The target was a DUF3263 domain-containing protein from Galactobacter valiniphilus, possibly just one domain of it. Its site comprised helical surfaces and the loop between them, mixing basic and hydrophobic side chains.

Target sequence: METGEEPVAEARDTPLTPTEQKMLRLESRPFKYAGAKQEAIRALLNLSSAVYYQRLNRLIDSEAAEAFDPQLVRRLRASRPAPLAASSTPVRRSLPGPDTEHEES

Starting antibody Fv: VH: QVQLLESGAVLARPGTSVKISCKASGFTITYFEMHWVKQRPGQGLEWIGGNNLADGDIMYDPKFQGRVTITADTSTSTVFMELSSLRSEDTAVYYCARELVQYFDYWGQGTLVTVSS VL: DIQMTQSPSSLSASVGDRVTITCKASQDISGELSWYQQKPEKAPKSLIYYATILEDGVPSRFSGSGSGTDYTLTISSLQPEDFATYYCLQNYGDLLTFGGGTKVEIK

Here is the predicted structure of the unmutated complex.
Amino acid sequence: METGEEPVAEARDTPLTPTEQKMLRLESRPFKYAGAKQEAIRALLNLSSAVYYQRLNRLIDSEAAEAFDPQLVRRLRASRPAPLAASSTPVRRSLPGPDTEHEES
Amino acid sequence: QVQLLESGAVLARPGTSVKISCKASGFTITYFEMHWVKQRPGQGLEWIGGNNLADGDIMYDPKFQGRVTITADTSTSTVFMELSSLRSEDTAVYYCARELVQYFDYWGQGTLVTVSS
Amino acid sequence: DIQMTQSPSSLSASVGDRVTITCKASQDISGELSWYQQKPEKAPKSLIYYATILEDGVPSRFSGSGSGTDYTLTISSLQPEDFATYYCLQNYGDLLTFGGGTKVEIK
Repeated sequence: METGEEPVAEARDTPLTPTEQKMLRLESRPFKYAGAKQEAIRALLNLSSAVYYQRLNRLIDSEAAEAFDPQLVRRLRASRPAPLAASSTPVRRSLPGPDTEHEES
Repeated sequence: QVQLLESGAVLARPGTSVKISCKASGFTITYFEMHWVKQRPGQGLEWIGGNNLADGDIMYDPKFQGRVTITADTSTSTVFMELSSLRSEDTAVYYCARELVQYFDYWGQGTLVTVSS
Repeated sequence: DIQMTQSPSSLSASVGDRVTITCKASQDISGELSWYQQKPEKAPKSLIYYATILEDGVPSRFSGSGSGTDYTLTISSLQPEDFATYYCLQNYGDLLTFGGGTKVEIK
């Protein structure tokens, strides 16, 4: 069970929490290895990768995140799977990790 | 629980070298950048250098370039700093530090090096 | 080479005072600045990273602000345990640079 479970409704209408700010700052930092990013997520936030990416995916849709770092948010949104109506890939991306995490299968 | 445990105090003569160690526990050292920081008695903090241990991408402050070598032994989870051609102004406490997302979140306890002529 | 000018080098203040410490970078560092507290005979301790984000366990009387070249650490109501030396660190460039430090003395 993760401590500090966020009470906000998917971070759409609220200011960024400290955890959400940490998430965006962590995404702005390059990681050479997926393992290094996993360790940083655990060390900074005490979250599993699965929970982290689930929350990140919702966070980058918020106005607060866009205001915090518009260029970062645009980049992160662009890296998500194509919308269902526009592609043959019917599911949203639910796998943990960035596009470089090809070992997640 | 992350811990950085440095080697013990050293008394050295001018012109010699010292190699100090920083043993890491609680994390994989190749996934973080590790840094060394100098502090002379009564003085401020001074960055010496640091590296990404996975690819050996080591940066040194120009003031130390050529006299300092940072290395690691991943099998023992230990980072080393060797400082050569010691001078009296090298008398200082030397800290190792772990970098997490562009700040130092854990520090060793410090190693006093005394260079006595 | 990014130079960090920290001021003041020392100050004396009473418990309850508001204290401000500044760091000025020789170029824009885009908020990639952290603050550390060091007590005598101890290793430094992280207070704030990315200019404004408080490290877990640091009291809320500490805050960071600033952007570009100018950054500030504020202690809103100084406590006896805040007697220490404070340092900023920039990690924007390939070479990291500490500010010169600010010694805070309790009157």

Numbering is sequential along each chain. No experimental measurements were used; all structures and binding effects are computational predictions.

The first design combined heavy-chain G26W, E33D and L100Y. The starting antibody could not be docked reliably, so the old residues had no assignable partners. Predicted binding was weaker. The variant's placement was also uncertain, leaving no structural explanation, and the start was kept.

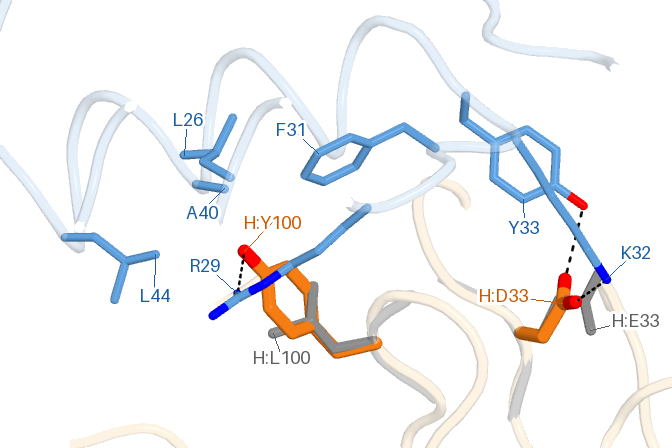
Heavy-chain L100Y and E33D with target L26, R29, F31, Y33 and L44, the old binder overlaid on the new pose (old side chains gray, new orange, target blue). Throughout, dashed lines are the polar contacts of just the one model drawn; only those that persist from model to model count as bonds in the text.

Light-chain N91F changed a CDR-L3 asparagine, likewise without known partners. The calculation favored it, and it became the best design so far. F91 made no persistent target contact, so it may have helped indirectly, by supporting the neighboring loops.

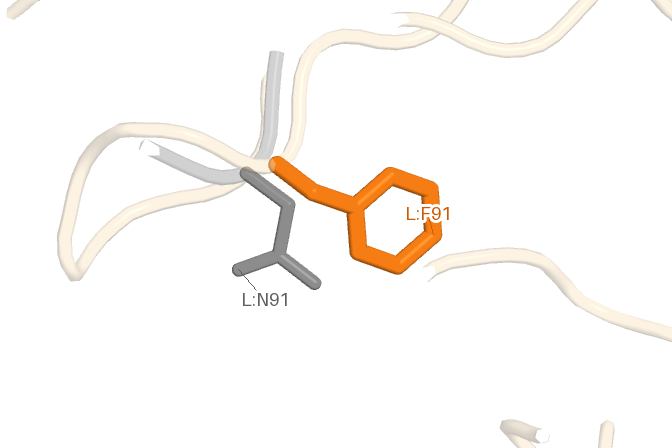
Light-chain N91F, with no target residue close enough to draw.

Next, light-chain E55Q was paired with the reversion F91N; neither old residue consistently reached the target. The pair brought a large predicted loss and was dropped. The docking became uncertain again, consistent with a supporting role for F91, although E55Q could have contributed.

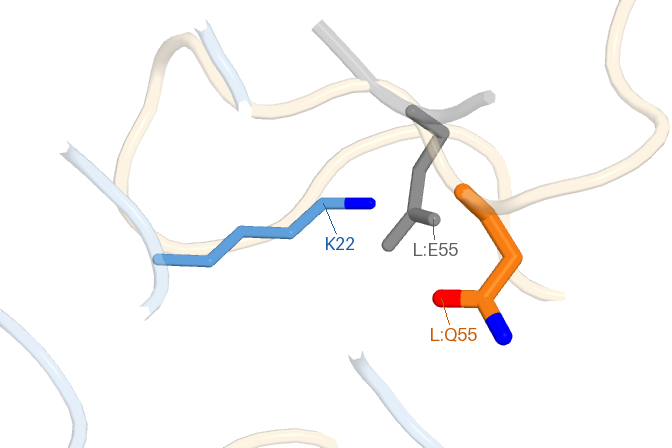
Light-chain E55Q with target K22.

Heavy-chain T30K and Y103F altered a CDR-H1 threonine without lasting contacts and a CDR-H3 tyrosine lying against target L44. Together they were predicted to stabilize the complex, and both were retained. K30 grazed target Y33, F103 stayed on L44, and light-chain I53 met target R25. Shedding a hydroxyl may suit a leucine neighbor, but neither mutation was tested alone.

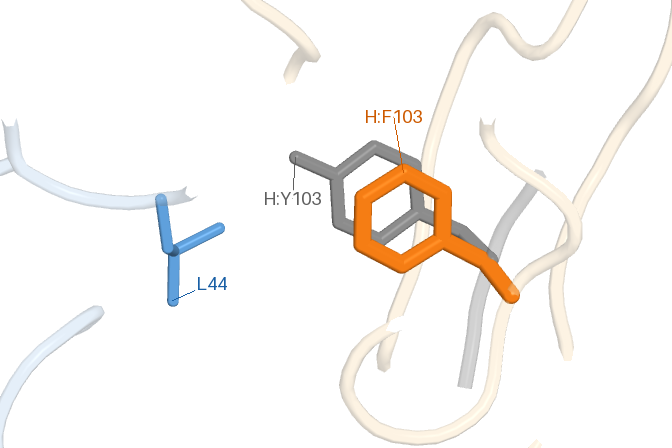
Heavy-chain Y103F with target L44.

Light-chain Y49W enlarged a framework residue that also rested on target L44. This was a predicted gain and was carried forward. W49 spanned target K22, R25 and L44, while light-chain I53 lost R25. The broader ring probably covered more of the aliphatic stems of the basic residues.

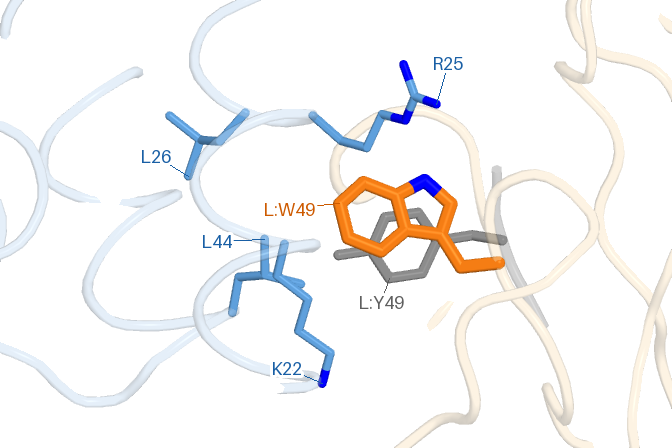
Light-chain Y49W with target K22, R25, L26 and L44.

Heavy-chain L53Q and light-chain D94S replaced residues with no regular target partners. Predicted binding was essentially unchanged, and neither was adopted. Q53 only brushed target K32, Y33 and A36, and S94 remained unengaged, apparently adding little.

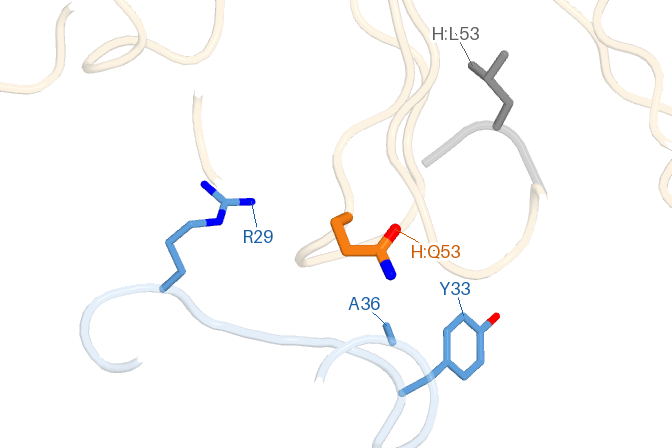
Heavy-chain L53Q with target R29, Y33 and A36, the old binder overlaid on the new pose.

Heavy-chain L53Q was then combined with heavy-chain E33P and light-chain W49Y. L53 had been unengaged, E33 had formed a salt bridge with target R29, and W49 had covered K22, R25 and L44. The combination was computed to be favorable and became the best design so far.

P33 made no sustained contact, and Y49 kept target K22 and L44. In CDR-H2, Q53 lay against target F31 and formed a backbone-to-backbone hydrogen bond with K32, A54 met P30, and D55 traded its K32 salt bridge for a backbone hydrogen bond. Heavy-chain V101 lost target R29. A closer fit between the loops may have outweighed the lost salt bridges, though no single mutation could be credited.

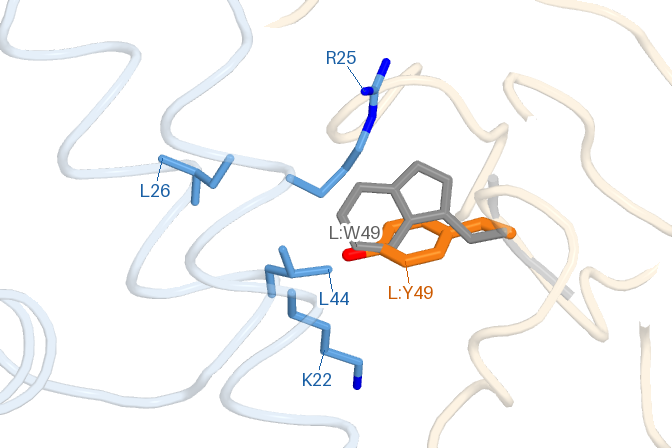
Light-chain W49Y with target K22, R25, L26 and L44.

Heavy-chain L100Q put an amide in place of a CDR-H3 leucine nestled against target A40, A43 and L44. It was strongly disfavored by the calculation and discarded. No dependable binding mode remained, probably because this nonpolar patch offered glutamine little to hydrogen-bond with.

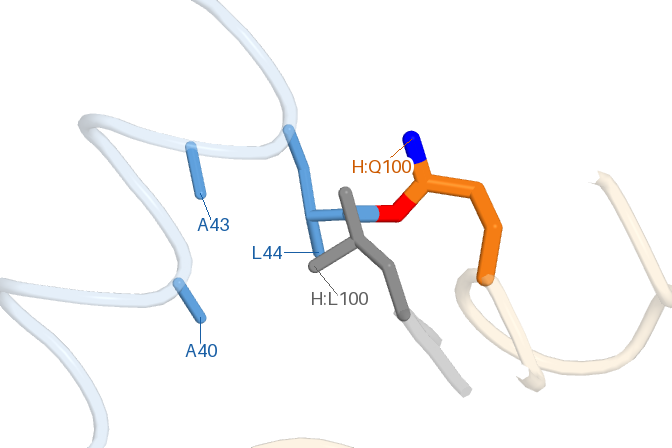
Heavy-chain L100Q with target A40, A43 and L44.

Heavy-chain F32L and light-chain Y49G removed aromatic rings, the former from target E39 and A43, the latter from K22 and L44. Predicted binding was weaker, so both rings stayed. L32 touched target E39 and A40, while G49 lost its contacts. Reduced packing was the likely cost, with each mutation's share unresolved.

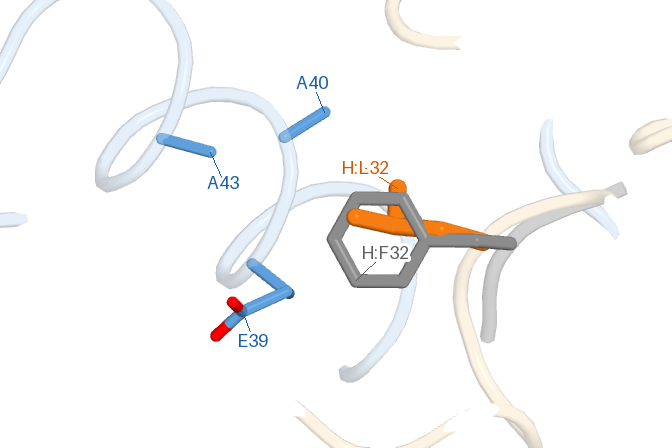
Heavy-chain F32L with target E39, A40 and A43.

Heavy-chain Y31V and G56L changed a tyrosine stretched across target Y33, G35, A36 and E39, and a glycine just reaching K32. The result was a large predicted loss, and the pair was rejected. V31 kept only A36 and E39, L56 had no stable partner, and the backbone hydrogen bonds from heavy-chain Q53 and D55 to target K32 disappeared. New contacts, including a salt bridge from heavy-chain E99 to target R29, apparently did not compensate.

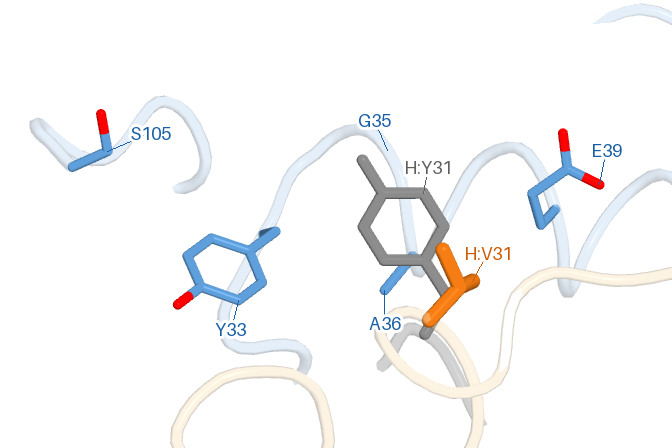
Heavy-chain Y31V with target Y33, G35, A36 and E39.

Heavy-chain Q53M and L100E altered the residue engaging target F31 and the K32 backbone, and the leucine on A40, A43 and L44. They were predicted to destabilize the complex severely and were not kept. The antibody could no longer be placed with confidence. Burying a carboxylate on the nonpolar patch would be costly, echoing L100Q, though Q53M might have contributed.

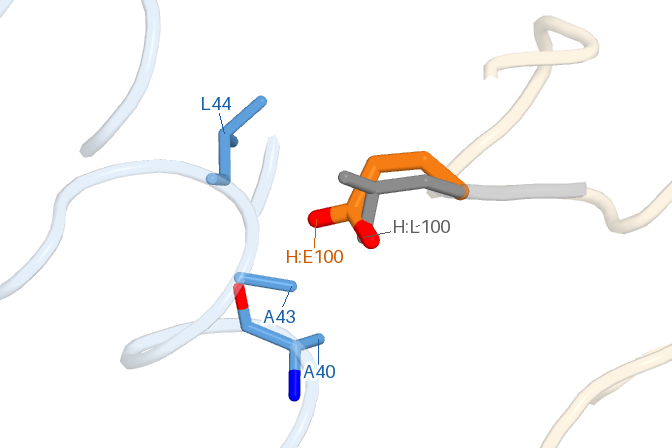
Heavy-chain L100E with target A40, A43 and L44, the variant overlaid on the earlier design's pose.

Heavy-chain Y31E changed only the tyrosine on target Y33, G35, A36 and E39. It was computed to be highly unfavorable and was set aside. The pose shifted, with E31 touching G35 and bonding backbone-to-backbone with A36, while heavy-chain K30, F32 and D55 lost target Y33, A43 and K32, respectively. The ring probably held CDR-H1 in register, and an acid near target E39 may have added repulsion.

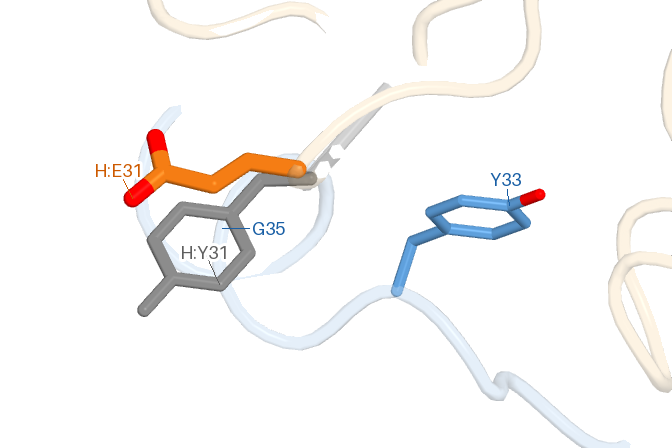
Heavy-chain Y31E with target Y33 and G35, the old binder overlaid on the new pose.

Heavy-chain Y31V, removing that same ring, was next paired with light-chain I53F, at an isoleucine touching target Q21 and K22. Predicted binding was much weaker, and neither was retained. F53 additionally reached target P18, but the pose shifted and V31 made the contacts E31 had made. The resemblance pointed to the missing tyrosine as the likely cause.

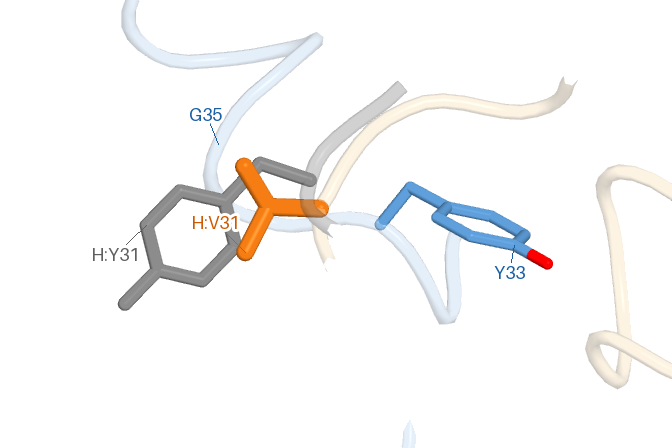
Heavy-chain Y31V with target Y33 and G35, the old binder overlaid on the new pose.

Light-chain Y50D replaced a CDR-L2 tyrosine that both lay against target R25 and hydrogen-bonded to it. The calculation strongly disfavored this, so the tyrosine remained. The variant had no reliable docking, suggesting that a short acid could not replace the ring's packing, despite its complementary charge.

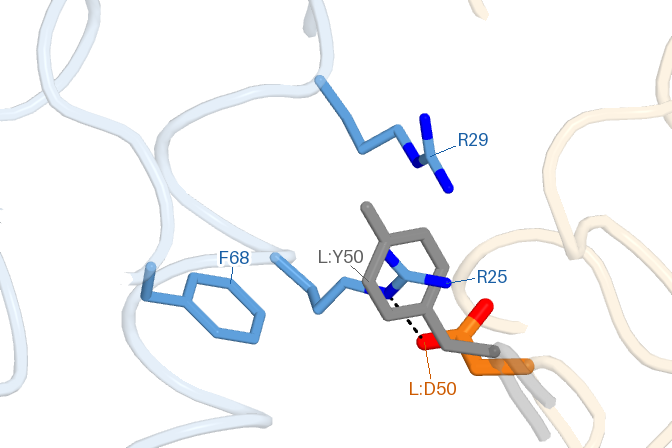
Light-chain Y50D with target R25, R29 and F68.

Heavy-chain D57E and Q102R changed an unengaged CDR-H2 aspartate and a CDR-H3 glutamine that hydrogen-bonded to target R25 and leaned on R29. A large predicted gain made this the best design so far. E57 stayed unengaged, whereas R102 hydrogen-bonded to target S28 and the R25 backbone, still lying against R29 despite their like charges. Light-chain S30 and Y49 gained hydrogen bonds to target R25 and K22, respectively, and Y50 reached K22, while light-chain D56 lost its K22 salt bridge. Arginine's reach and hydrogen-bond donors offered a plausible explanation, but it was not tested separately.

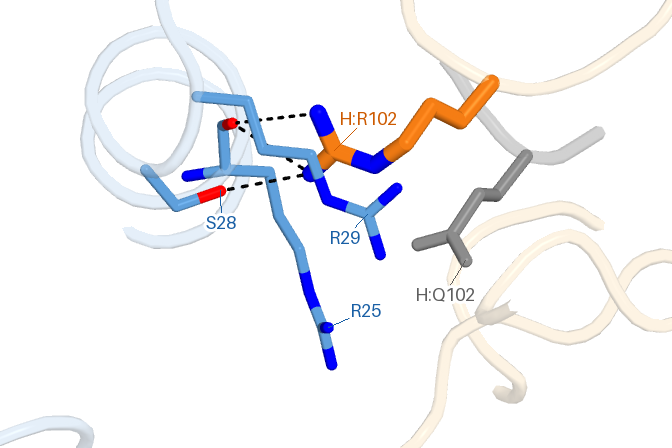
Heavy-chain Q102R with target R25, S28 and R29.

Light-chain F91I replaced a ring that by now skimmed target R29. The calculation was essentially indifferent, and F91 was kept. I91 skimmed R29 too, and heavy-chain Q53 gained a hydrogen bond to that residue's backbone. Position 91 seemed to need hydrophobic bulk more than aromaticity.

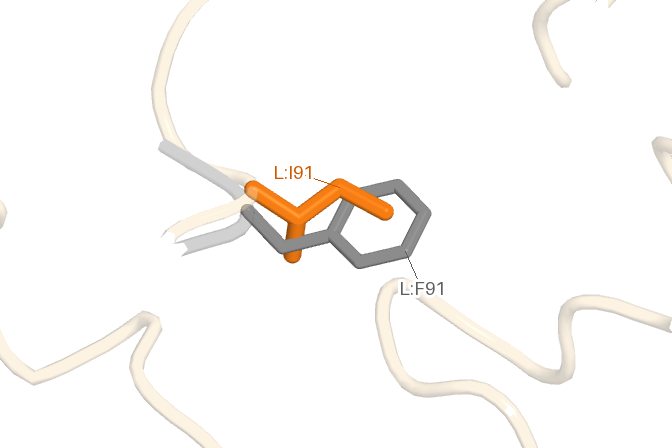
Light-chain F91I, with no target residue close enough to draw.

Heavy-chain I58F and V101M enlarged an isoleucine without steady contacts and a valine seated on target L26 and L44. They were predicted to destabilize the complex and were dropped. F58 found no partner. M101 additionally reached target R29, F31 and A40, but heavy-chain R102 lost its hydrogen bonds and light-chain E32 no longer lay against target R25. Methionine may have crowded its neighbors, although I58F could not be excluded.

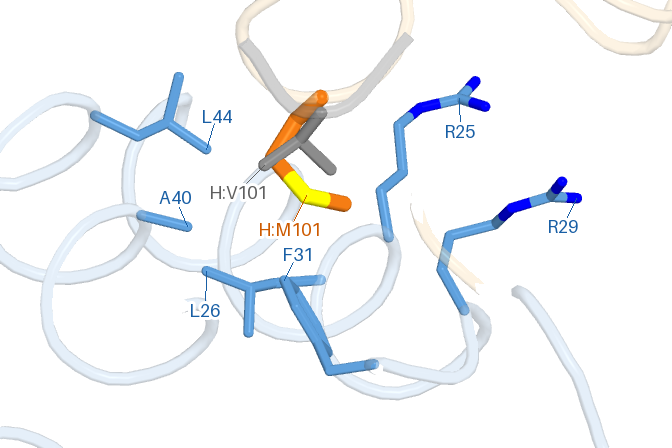
Heavy-chain V101M with target R25, L26, R29, F31, A40 and L44.

The best design overall carried heavy-chain T30K, E33P, L53Q, D57E, Q102R and Y103F with light-chain N91F. Its predicted binding was far stronger than the start's, and its interface was modelled with confidence.

Final antibody Fv: VH: QVQLLESGAVLARPGTSVKISCKASGFTIKYFPMHWVKQRPGQGLEWIGGNNQADGEIMYDPKFQGRVTITADTSTSTVFMELSSLRSEDTAVYYCARELVRFFDYWGQGTLVTVSS VL: DIQMTQSPSSLSASVGDRVTITCKASQDISGELSWYQQKPEKAPKSLIYYATILEDGVPSRFSGSGSGTDYTLTISSLQPEDFATYYCLQFYGDLLTFGGGTKVEIK

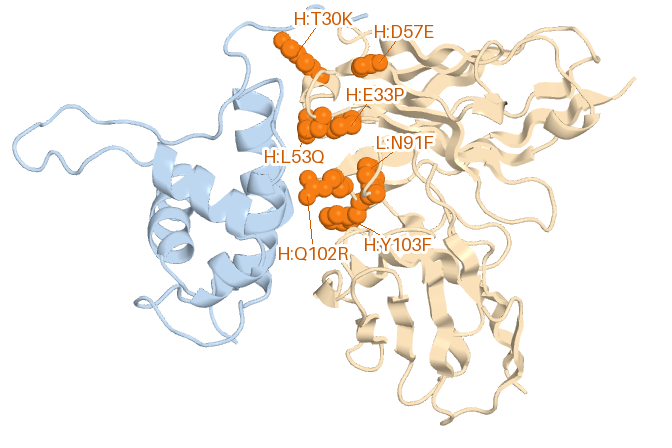
The final complex, with the target pale blue, the binder pale orange and side chains differing from the start as orange spheres.

The predictions favored a hydrophobic CDR-H3 over target L26, A40, A43 and L44, with leucine at heavy-chain 100, compact valine at 101 and phenylalanine at 103. Beside it, they favored heavy-chain Y31 across target Y33, G35, A36 and E39, with F32 alongside, and CDR-H2 bonding through its backbone to K32. The basic stretch around target K22, R25 and R29 was best met by aromatic rings at light-chain 49 and 50, a salt bridge from light-chain E32, and hydrogen bonds from heavy-chain R102. Light-chain 91 preferred a bulky hydrophobe despite little direct contact. Several of these preferences rested on combined mutations. The clearest things to avoid, by these predictions, were polar or acidic residues at heavy-chain 100 and loss of the tyrosine at heavy-chain 31 or light-chain 50.